Scientist: The binder covers a largely helical, hydrophobic surface of Segregation and condensation protein B, bordered by loops.

The target is: MKREDIKYIIESVMFAYGEPISIKELNYIINKELSSKEIEIMLNLLIEEYREQNRGIQIIKLENKYQMCTNKDYAEYIKKIIEPKKKKSLSQATLETLTIIAYKQPITKVEIEDIRGVKCDKVLQTLFENELIREAGRLNKIGKPIIYKTTDEFLKLLNIESLEELPPIENYQEVATNE

The starting minibinder is: DLIEMLLGFIELYVSNKSIEELEEQIEAIEEKIKNSDDSEEIEFNKKYLKVLKKVLKKKKEKAAQ

Co-folded model of the target and the binder:
């Protein structure tokens, strides 16, 4: 394959795939013609090019993955022909549980319940149905409890590229006396 | 600690909402405050309301240029 065509091959693959894809997966598809860093540079240039042209299609970054998606500025027009599949506001209880998972992951159900002080079975089910959390294995402890983590959909919900963009916990101890 | 995490998270979450959605949520939270006898619930919802109004103000300022 010609190196000049790799950009167009990646665009075609991302369009057809329609899901987040990693640099390693892209590199495999192009038979390792570029290094991972060269692919990353190319993707960042594509992202900026699409943004500057204000195209109807954009590329977003989700941790170490990239996804071709529609431009959010035009969502109102897309709604006229494509019915939204899951467009519900999350309840306060669901947001609390999601927040705990986001900041404390990997975390078990018991640990979540200890923090909230209430059972969370229904809230966890809602988070799974919205694809905002996933099972990330089991602890090697009695009962083999399930570990929960956030997903790529969670990153899209907040419009952030990585978990590092979550707000740091503000320290109110400066207001409290040092006694 | 949980409240600080939640408020920071809520600001990020609601920043993606439209002006109309934010206004609807503000009304809903204001009604919760009026109908509640729980002082802890009232205190939390007042903080939540501050976050919503902060985000709404920023969005209206950007829309006006």
């Amino acid at each position: 394959m010609k190196r000049e065509d790799i950009k167009y091959i990646i665009e075609s693959v991302m369009f057809a795939y329609g899901e987040p894809i990693s640099i390693k997966e892209l590199n495999y598809i192009i038979n390792k013609e570029l290094s991972s860093k060269e692919i990353e540079i190319m993707l960042n240039l594509l992202i900026e090019e699409y943004r500057e042209q204000n195209r109807g299609i954009q590329i977003i970054k989700l941790e170490n993955k990239y996804q071709m998606c529609t431009n959010k500025d035009y969502a109102e027009y897309i709604k006229k022909i494509i019915e939204p599949k899951k467009k519900k506001s999350l309840s306060q209880a669901t947001l609390e549980t999601l927040t705990i998972i986001a900041y404390k992951q990997p975390i078990t159900k018991v640990e979540i319940e200890d923090i909230r002080g209430v059972k969370c079975d229904k809230v966890l089910q809602t988070l799974f149905e919205n694809e905002l959390i996933r099972e990330a294995g089991r602890l090697n402890k009695i009962g083999k409890p399930i570990i929960y983590k956030t997903t790529d959909e969670f990153l899209k919900l907040l419009n952030i590229e990585s978990l590092e963009e979550l707000p740091p916990i503000e320290n109110y101890q400066e207001v409290a006396t040092n006694e | 600690d949980l409240i600080e995490m939640l408020l920071g998270f809520i600001e990020l979450y609601v920043s993606n909402k439209s002006i109309e959605e934010l206004e609807e949520q503000i009304e809903a939270i204001e009604e919760k405050i009026k109908n509640s006898d729980d002082s802890e619930e009232i205190e939390f919802n007042k903080k939540y309301l501050k976050v919503l109004k902060k985000v709404l103000k920023k969005k209206k300022e950007k829309a006006a240029q």

Colleague: Its first helix supplies most of the contacts. Every structure and binding outcome here is a computer prediction, with nothing measured.

Scientist: The first step is Y48R, in the binder's third helix, where tyrosine grazes target L95. How would that fare against the starting design?

Colleague: Likely far worse. No reliable bound arrangement emerges. The tyrosine may support the interface in a way that a charged, flexible arginine cannot.

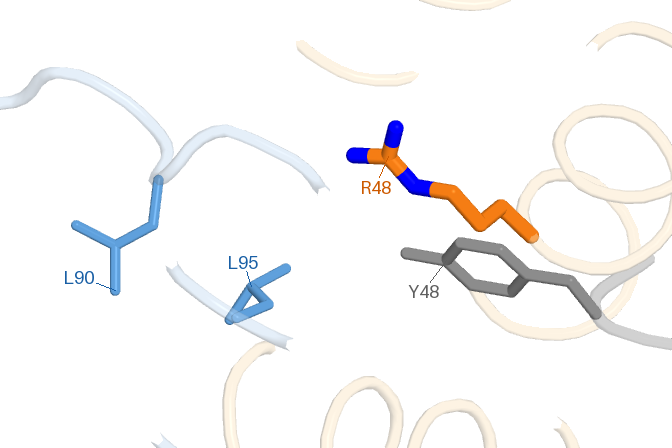
Y48R near target L90 and L95, with the old side chain gray, the new one orange and target residues blue. Here and below, any dashes link polar atoms that lie close in one sampled model; the discussion ignores those that don't recur across predictions.

Scientist: Next come L6H, F44Q and N45Y. L6 rests on target L95 and E96, F44 rests on Q92, and N45 brushes Q92. Would these set the binder back?

Colleague: The prediction is more like standing still, so the start remains the working design. H6 keeps both partners, Q44 only skims Q92, and Y45 has no lasting contact. Position 6 seems to tolerate some polarity.

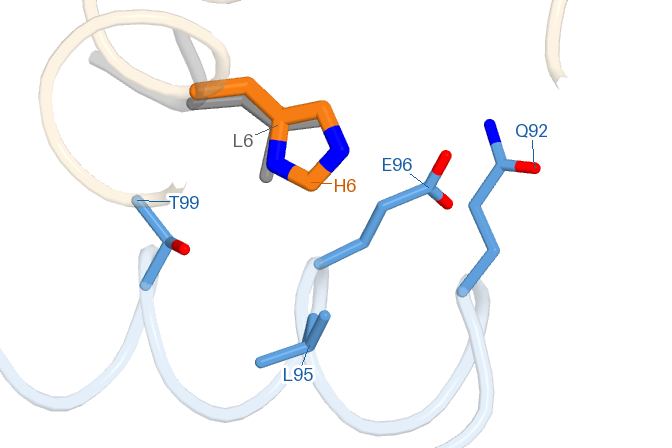
L6H beside target Q92, L95, E96 and T99.

Scientist: What happens with D1F, F9S and Y13I? D1 brushes target I169. F9 packs against L98, T99, F154 and L158, while Y13 meets L95, L157 and L158 and hydrogen-bonds to the L90 backbone.

Colleague: Binding probably deteriorates sharply, and the binder has no convincing placement. Losing two aromatic rings may strip too much nonpolar surface from the first helix.

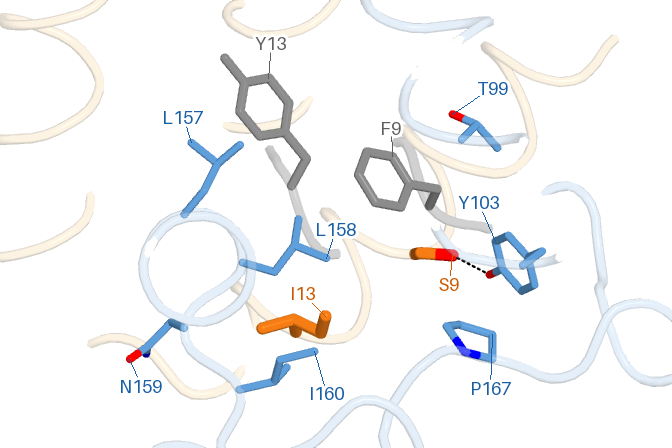
F9S and Y13I near target T99, Y103, L157 and L158.

Scientist: D1 skims target I169, L12 lies against L158 and I160, and Y48 grazes L95. If D1T, L12S and Y48W were the only differences, would binding stay the same?

Colleague: No, it is predicted to fall steeply, again without a dependable complex. Serine may cover those hydrophobic residues poorly, or tryptophan may be too bulky.

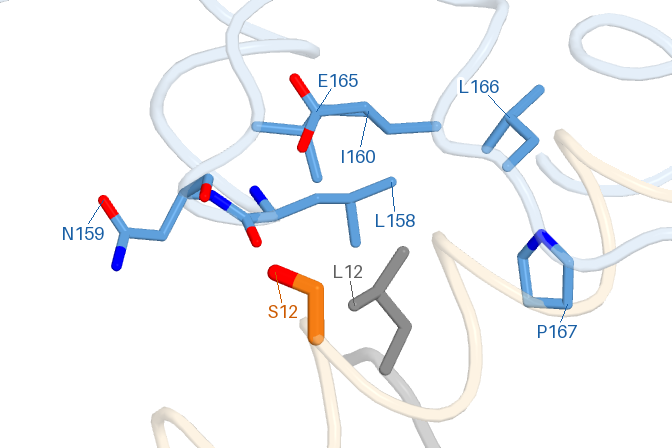
L12S near target L158, I160 and P167, with the variant laid onto the earlier design's pose.

Scientist: Where does a variant with F9V, Q25N and V51I stand? F9 contacts target L98, T99, F154 and L158, while Q25 and V51 have no steady partners.

Colleague: Ahead in the predictions, so it becomes the working design. V9 packs against T99, Y103 and L158, N25 brushes S89, and I51 makes no lasting contact. A compact hydrophobic residue may seat the helix better, though valine cannot take sole credit.

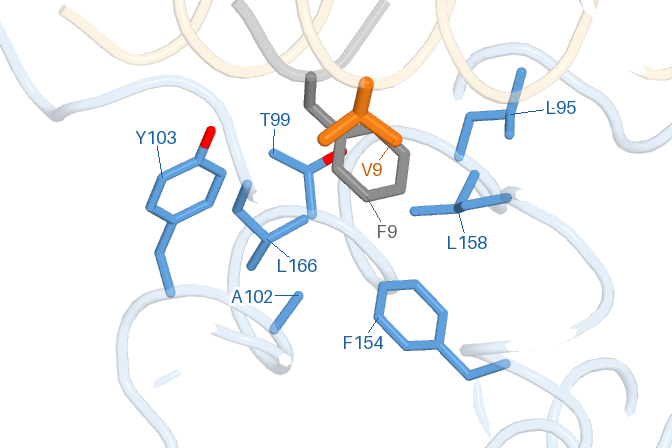
F9V among target T99, Y103, F154 and L158.

Scientist: E20 and A28, in the second helix, have no regular target contact, and Y48 grazes L95. Were the binder to carry E20D, A28D and Y48R, how would it fare?

Colleague: Likely worse. Neither aspartate finds a partner, R48 just reaches Q92, and binder N16 loses a hydrogen bond to the target's K156 backbone. Arginine is the natural suspect, given its earlier result alone.

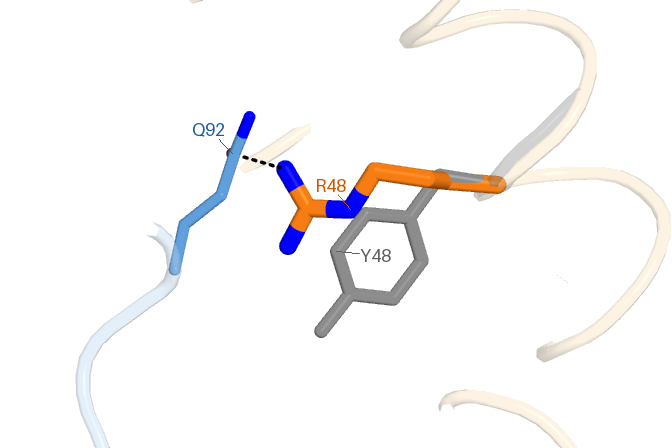
Y48R near target Q92, with the old binder laid onto the new pose.

Scientist: K32, also in the second helix, has no steady target partner. Would K32M be a step backward?

Colleague: Yes, modelled binding worsens. Methionine has no partner either, so the contacts offer no explanation.

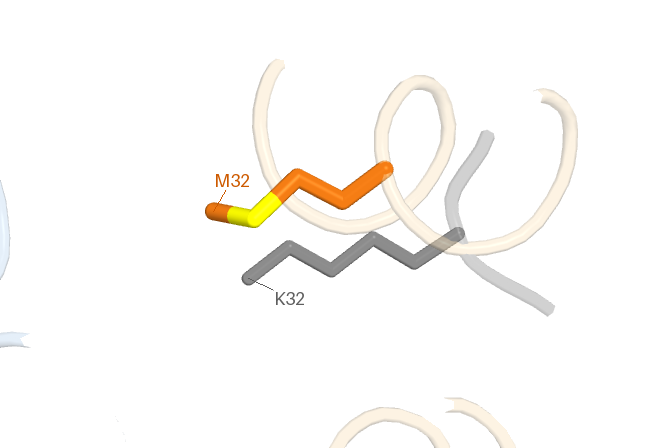
K32M, with no target residue close enough to draw.

Scientist: What happens with E24N and E40D, in the second and third helices? Neither glutamate touches the target consistently.

Colleague: Binding probably deteriorates. The replacements make no stable contacts either. Both favor helices less than glutamate does, which might matter.

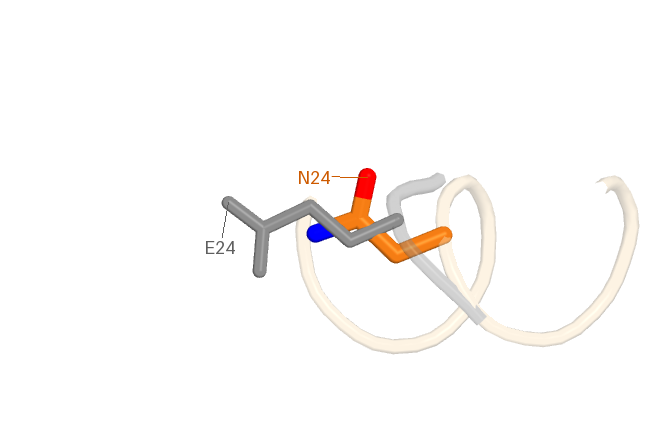
E24N, with no target residue within drawing range.

Scientist: Y13 packs against target L90, L95 and L157 and hydrogen-bonds to the L90 backbone, while Y48 skims L95. With only Y13L and Y48F, would binding hold?

Colleague: No, a large decrease is expected, with no trustworthy bound structure. Both replacements are hydrophobic, so that alone seems insufficient. Shape or a lost hydroxyl could be responsible.

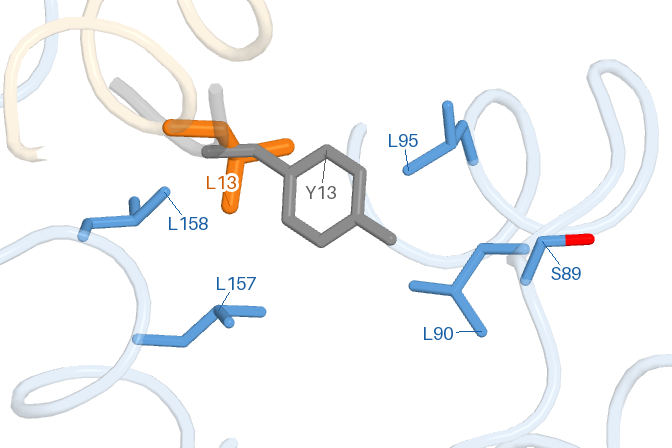
Y13L near target L90, L95, L157 and L158.

Scientist: Where do L6T, G8M and E20D leave the binder? L6 sits on target L95 and E96, G8 hardly reaches P167, and E20 has no steady partner.

Colleague: Predicted to be ahead, and all three carry forward. T6 keeps both contacts, M8 packs against P167, and binder I10 gains L95. Methionine plausibly fills empty space and steadies the helix better than glycine. D20 lies near the like-charged E76, so it may just be a passenger.

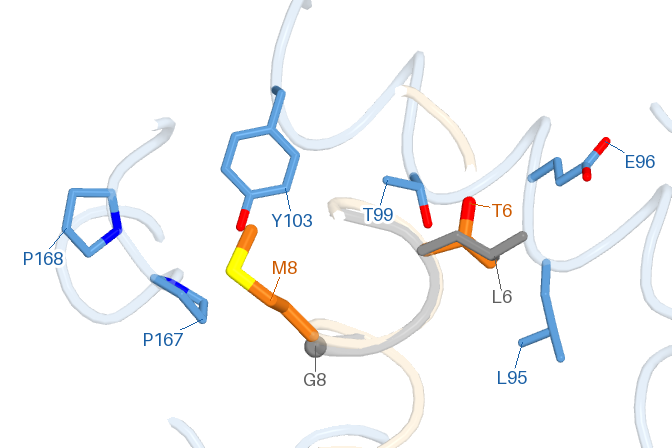
L6T and G8M near target L95, E96 and P167.

Scientist: N16 touches target K72 and N159, and hydrogen-bonds to K72 and the backbones of K156 and L157. D20 neighbors E76, and E41 brushes Q92. How would N16H, D20E and E41S fare?

Colleague: Likely worse than the working design. H16 packs against and hydrogen-bonds to N159 but loses the other partners, perhaps because its ring fits that loop poorly. E20 still faces E76, and S41 still brushes Q92.

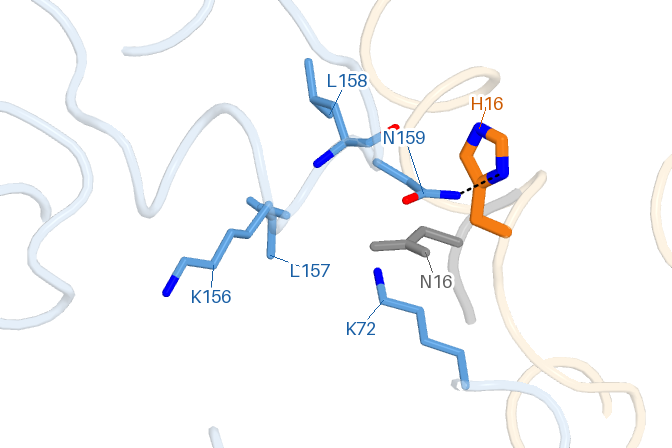
N16H near target K72, K156, L157 and N159.

Scientist: Would Y13M with N16A be a step backward? Y13 rests on target L90, L95 and L157, and N16 has those bonds to K72, K156 and L157.

Colleague: No, a predicted step forward, and this is the new working design. M13 packs against L95, L157 and L158, A16 meets L158 and N159, and binder K32 gains a hydrogen bond to S89. Flexible methionine and small alanine may fit closely enough together to outweigh the lost bonds.

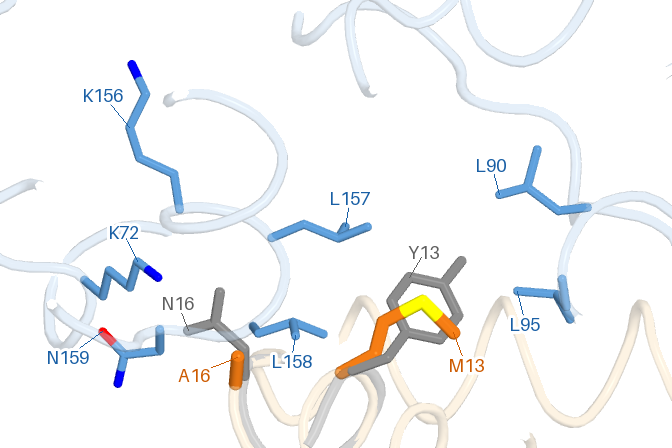
Y13M and N16A near target L95, L157, L158 and N159.

Scientist: L2 lies against target E96 and I100, and M8 against P167. What happens with L2K and M8Y?

Colleague: Binding probably deteriorates a great deal. K2 shifts to I115, touching it and hydrogen-bonding to its backbone, while Y8 contacts P167 and Y172. These new contacts may not repay the loss of leucine's cover over I100.

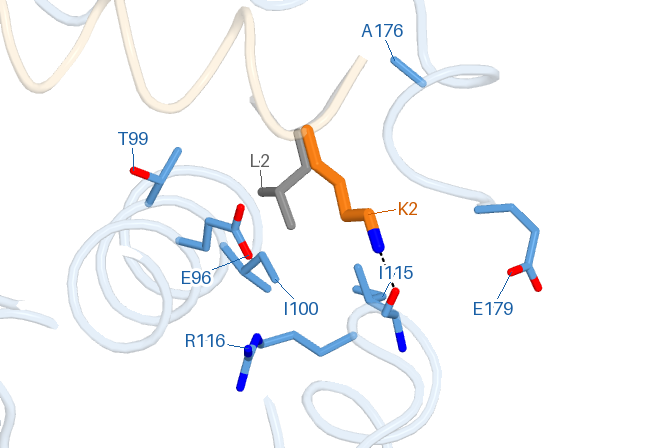
L2K near target E96, I100 and I115.

Scientist: M13 contacts target L95, L157 and L158, A16 contacts L158 and N159, and K32 bonds to S89. Would binding stay the same with M13R, A16S and K32D?

Colleague: No, the computed decrease is large. R13 keeps only L157, S16 only N159, and D32 loses S89. Placing a charge among leucines is probably costly, though all three edits shed contacts.

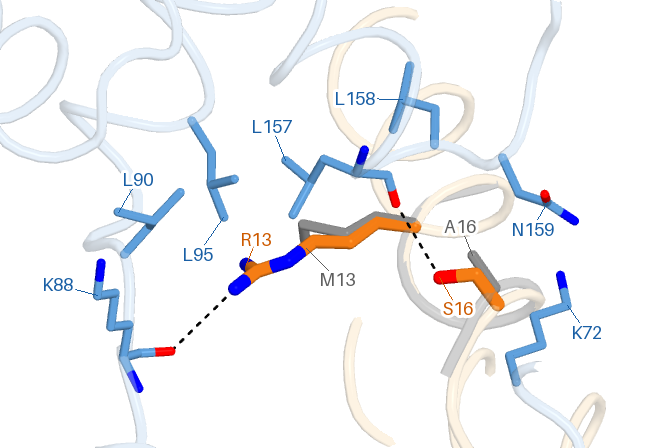
M13R and A16S near target L95, L157, L158 and N159.

Scientist: E4 has no steady partner, and M13 spans target L95, L157 and L158. Where does the E4G and M13V variant stand?

Colleague: Far behind in the predictions. V13 no longer reaches L95, binder V9 loses L158, and G4 just grazes Y172. Binder E24 gains a salt bridge with K79, but valine may be too short, and glycine may loosen the helix.

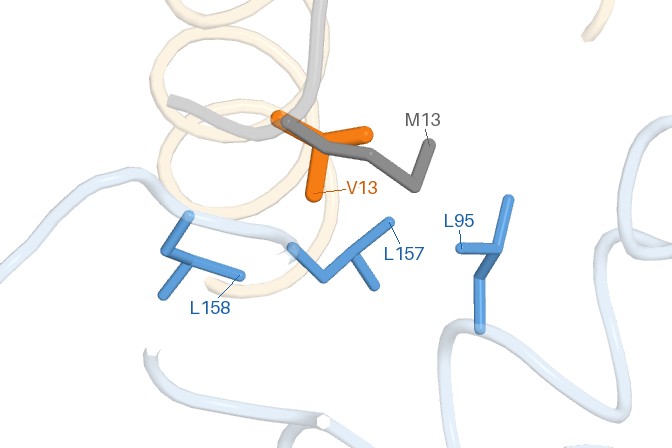
M13V beside target L95, L157 and L158.

Scientist: A28 has no regular target contact. Were the binder to carry A28D alone, how would it fare?

Colleague: Likely better, and the edit is kept. D28 packs against target K88 and hydrogen-bonds to both the side chain and backbone of S89, apparently securing the second helix to that loop. It found no partner in the earlier variant containing Y48R, so context seems to matter.

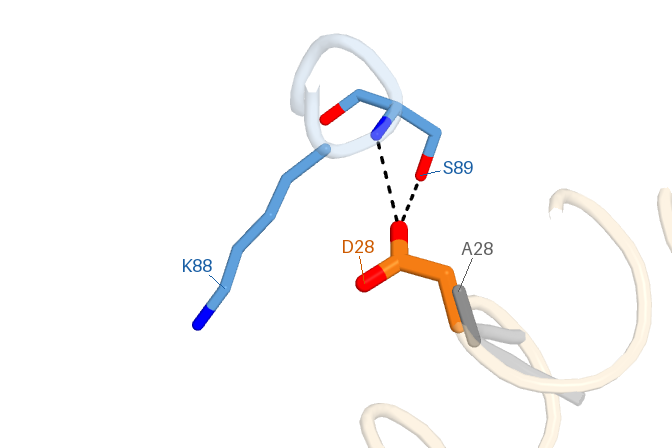
A28D beside target K88 and S89.

Scientist: M5 packs against target T99, Y103 and I169, D20 sits near E76, and Y48 now rests on L95. Would M5G, D20Q and Y48K be a step backward?

Colleague: Yes, predicted binding worsens greatly. G5 only skims its partners, K48 merely brushes L90, and D28 loses its bonds to S89. Q20 removes the like-charge pairing, but the lost hydrophobic packing probably matters more.

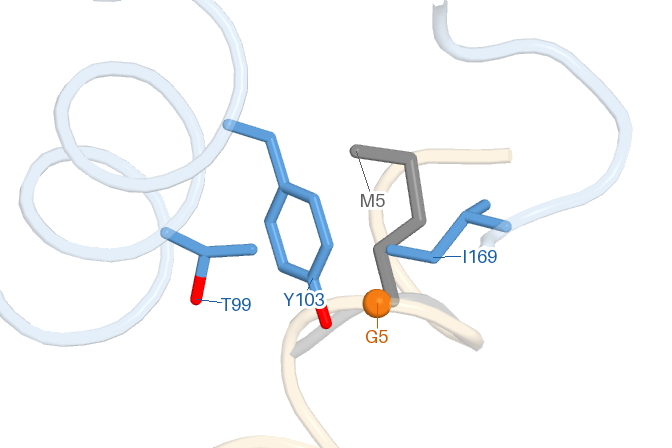
M5G near target T99, Y103 and I169.

Scientist: What happens with I3T, L12D and E40D? I3 brushes target Q92 and E96, L12 packs against L158 and P167, and E40 grazes Q92.

Colleague: Binding probably deteriorates. D12 keeps L158 but loses P167, T3 skims only E96, and D40 still grazes Q92. A carboxylate against a nonpolar patch is the likeliest cost.

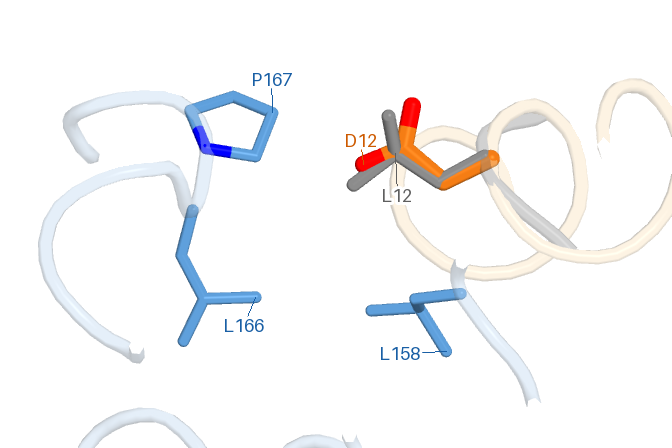
L12D near target L158, L166 and P167.

Scientist: Which design comes out best overall?

Colleague: The one formed by adding A28D, which also carries L6T, G8M, F9V, Y13M, N16A, E20D, Q25N and V51I. It is predicted to bind far better than the start, with a confidently modelled interface.

Its sequence is: DLIEMTLMVIELMVSAKSIDELEENIEDIEEKIKNSDDSEEIEFNKKYLKILKKVLKKKKEKAAQ

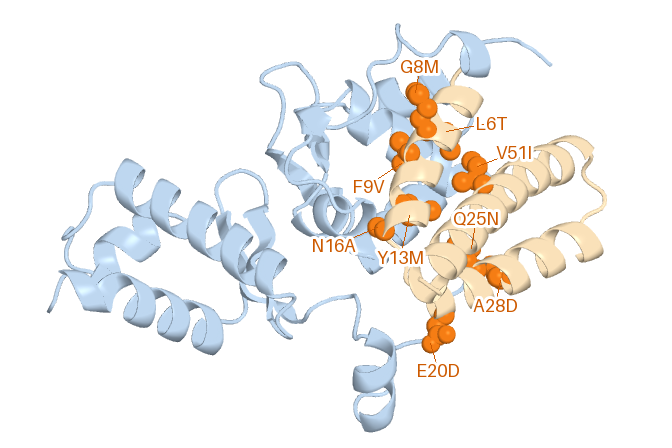
The whole final complex, with the target pale blue, the binder pale orange and side chains that differ from the start as orange spheres.

Scientist: What does this target want from a binder?

Colleague: The predictions favor a well-fitted hydrophobic face on the first helix. Binder L2 and M5 cover target I100, Y103 and I169, compact V9 meets T99 and L158, and M8 and L12 lie against P167. I10 and flexible M13 reach L95, with small residues at 6 and 16 on either side. Most of these preferences come from grouped edits, so their individual weights are uncertain.

Beyond that helix, the predictions favor D28 and K32 hydrogen-bonding to target S89, and aromatic F44 and Y48 over L95. They disfavor variants that put charge at binder positions 2, 12, 13 or 48, cut 5 down to glycine, or put serine at 9 or 12. Every variant that replaces Y48 is predicted to bind worse, so even a light contact can be worth preserving.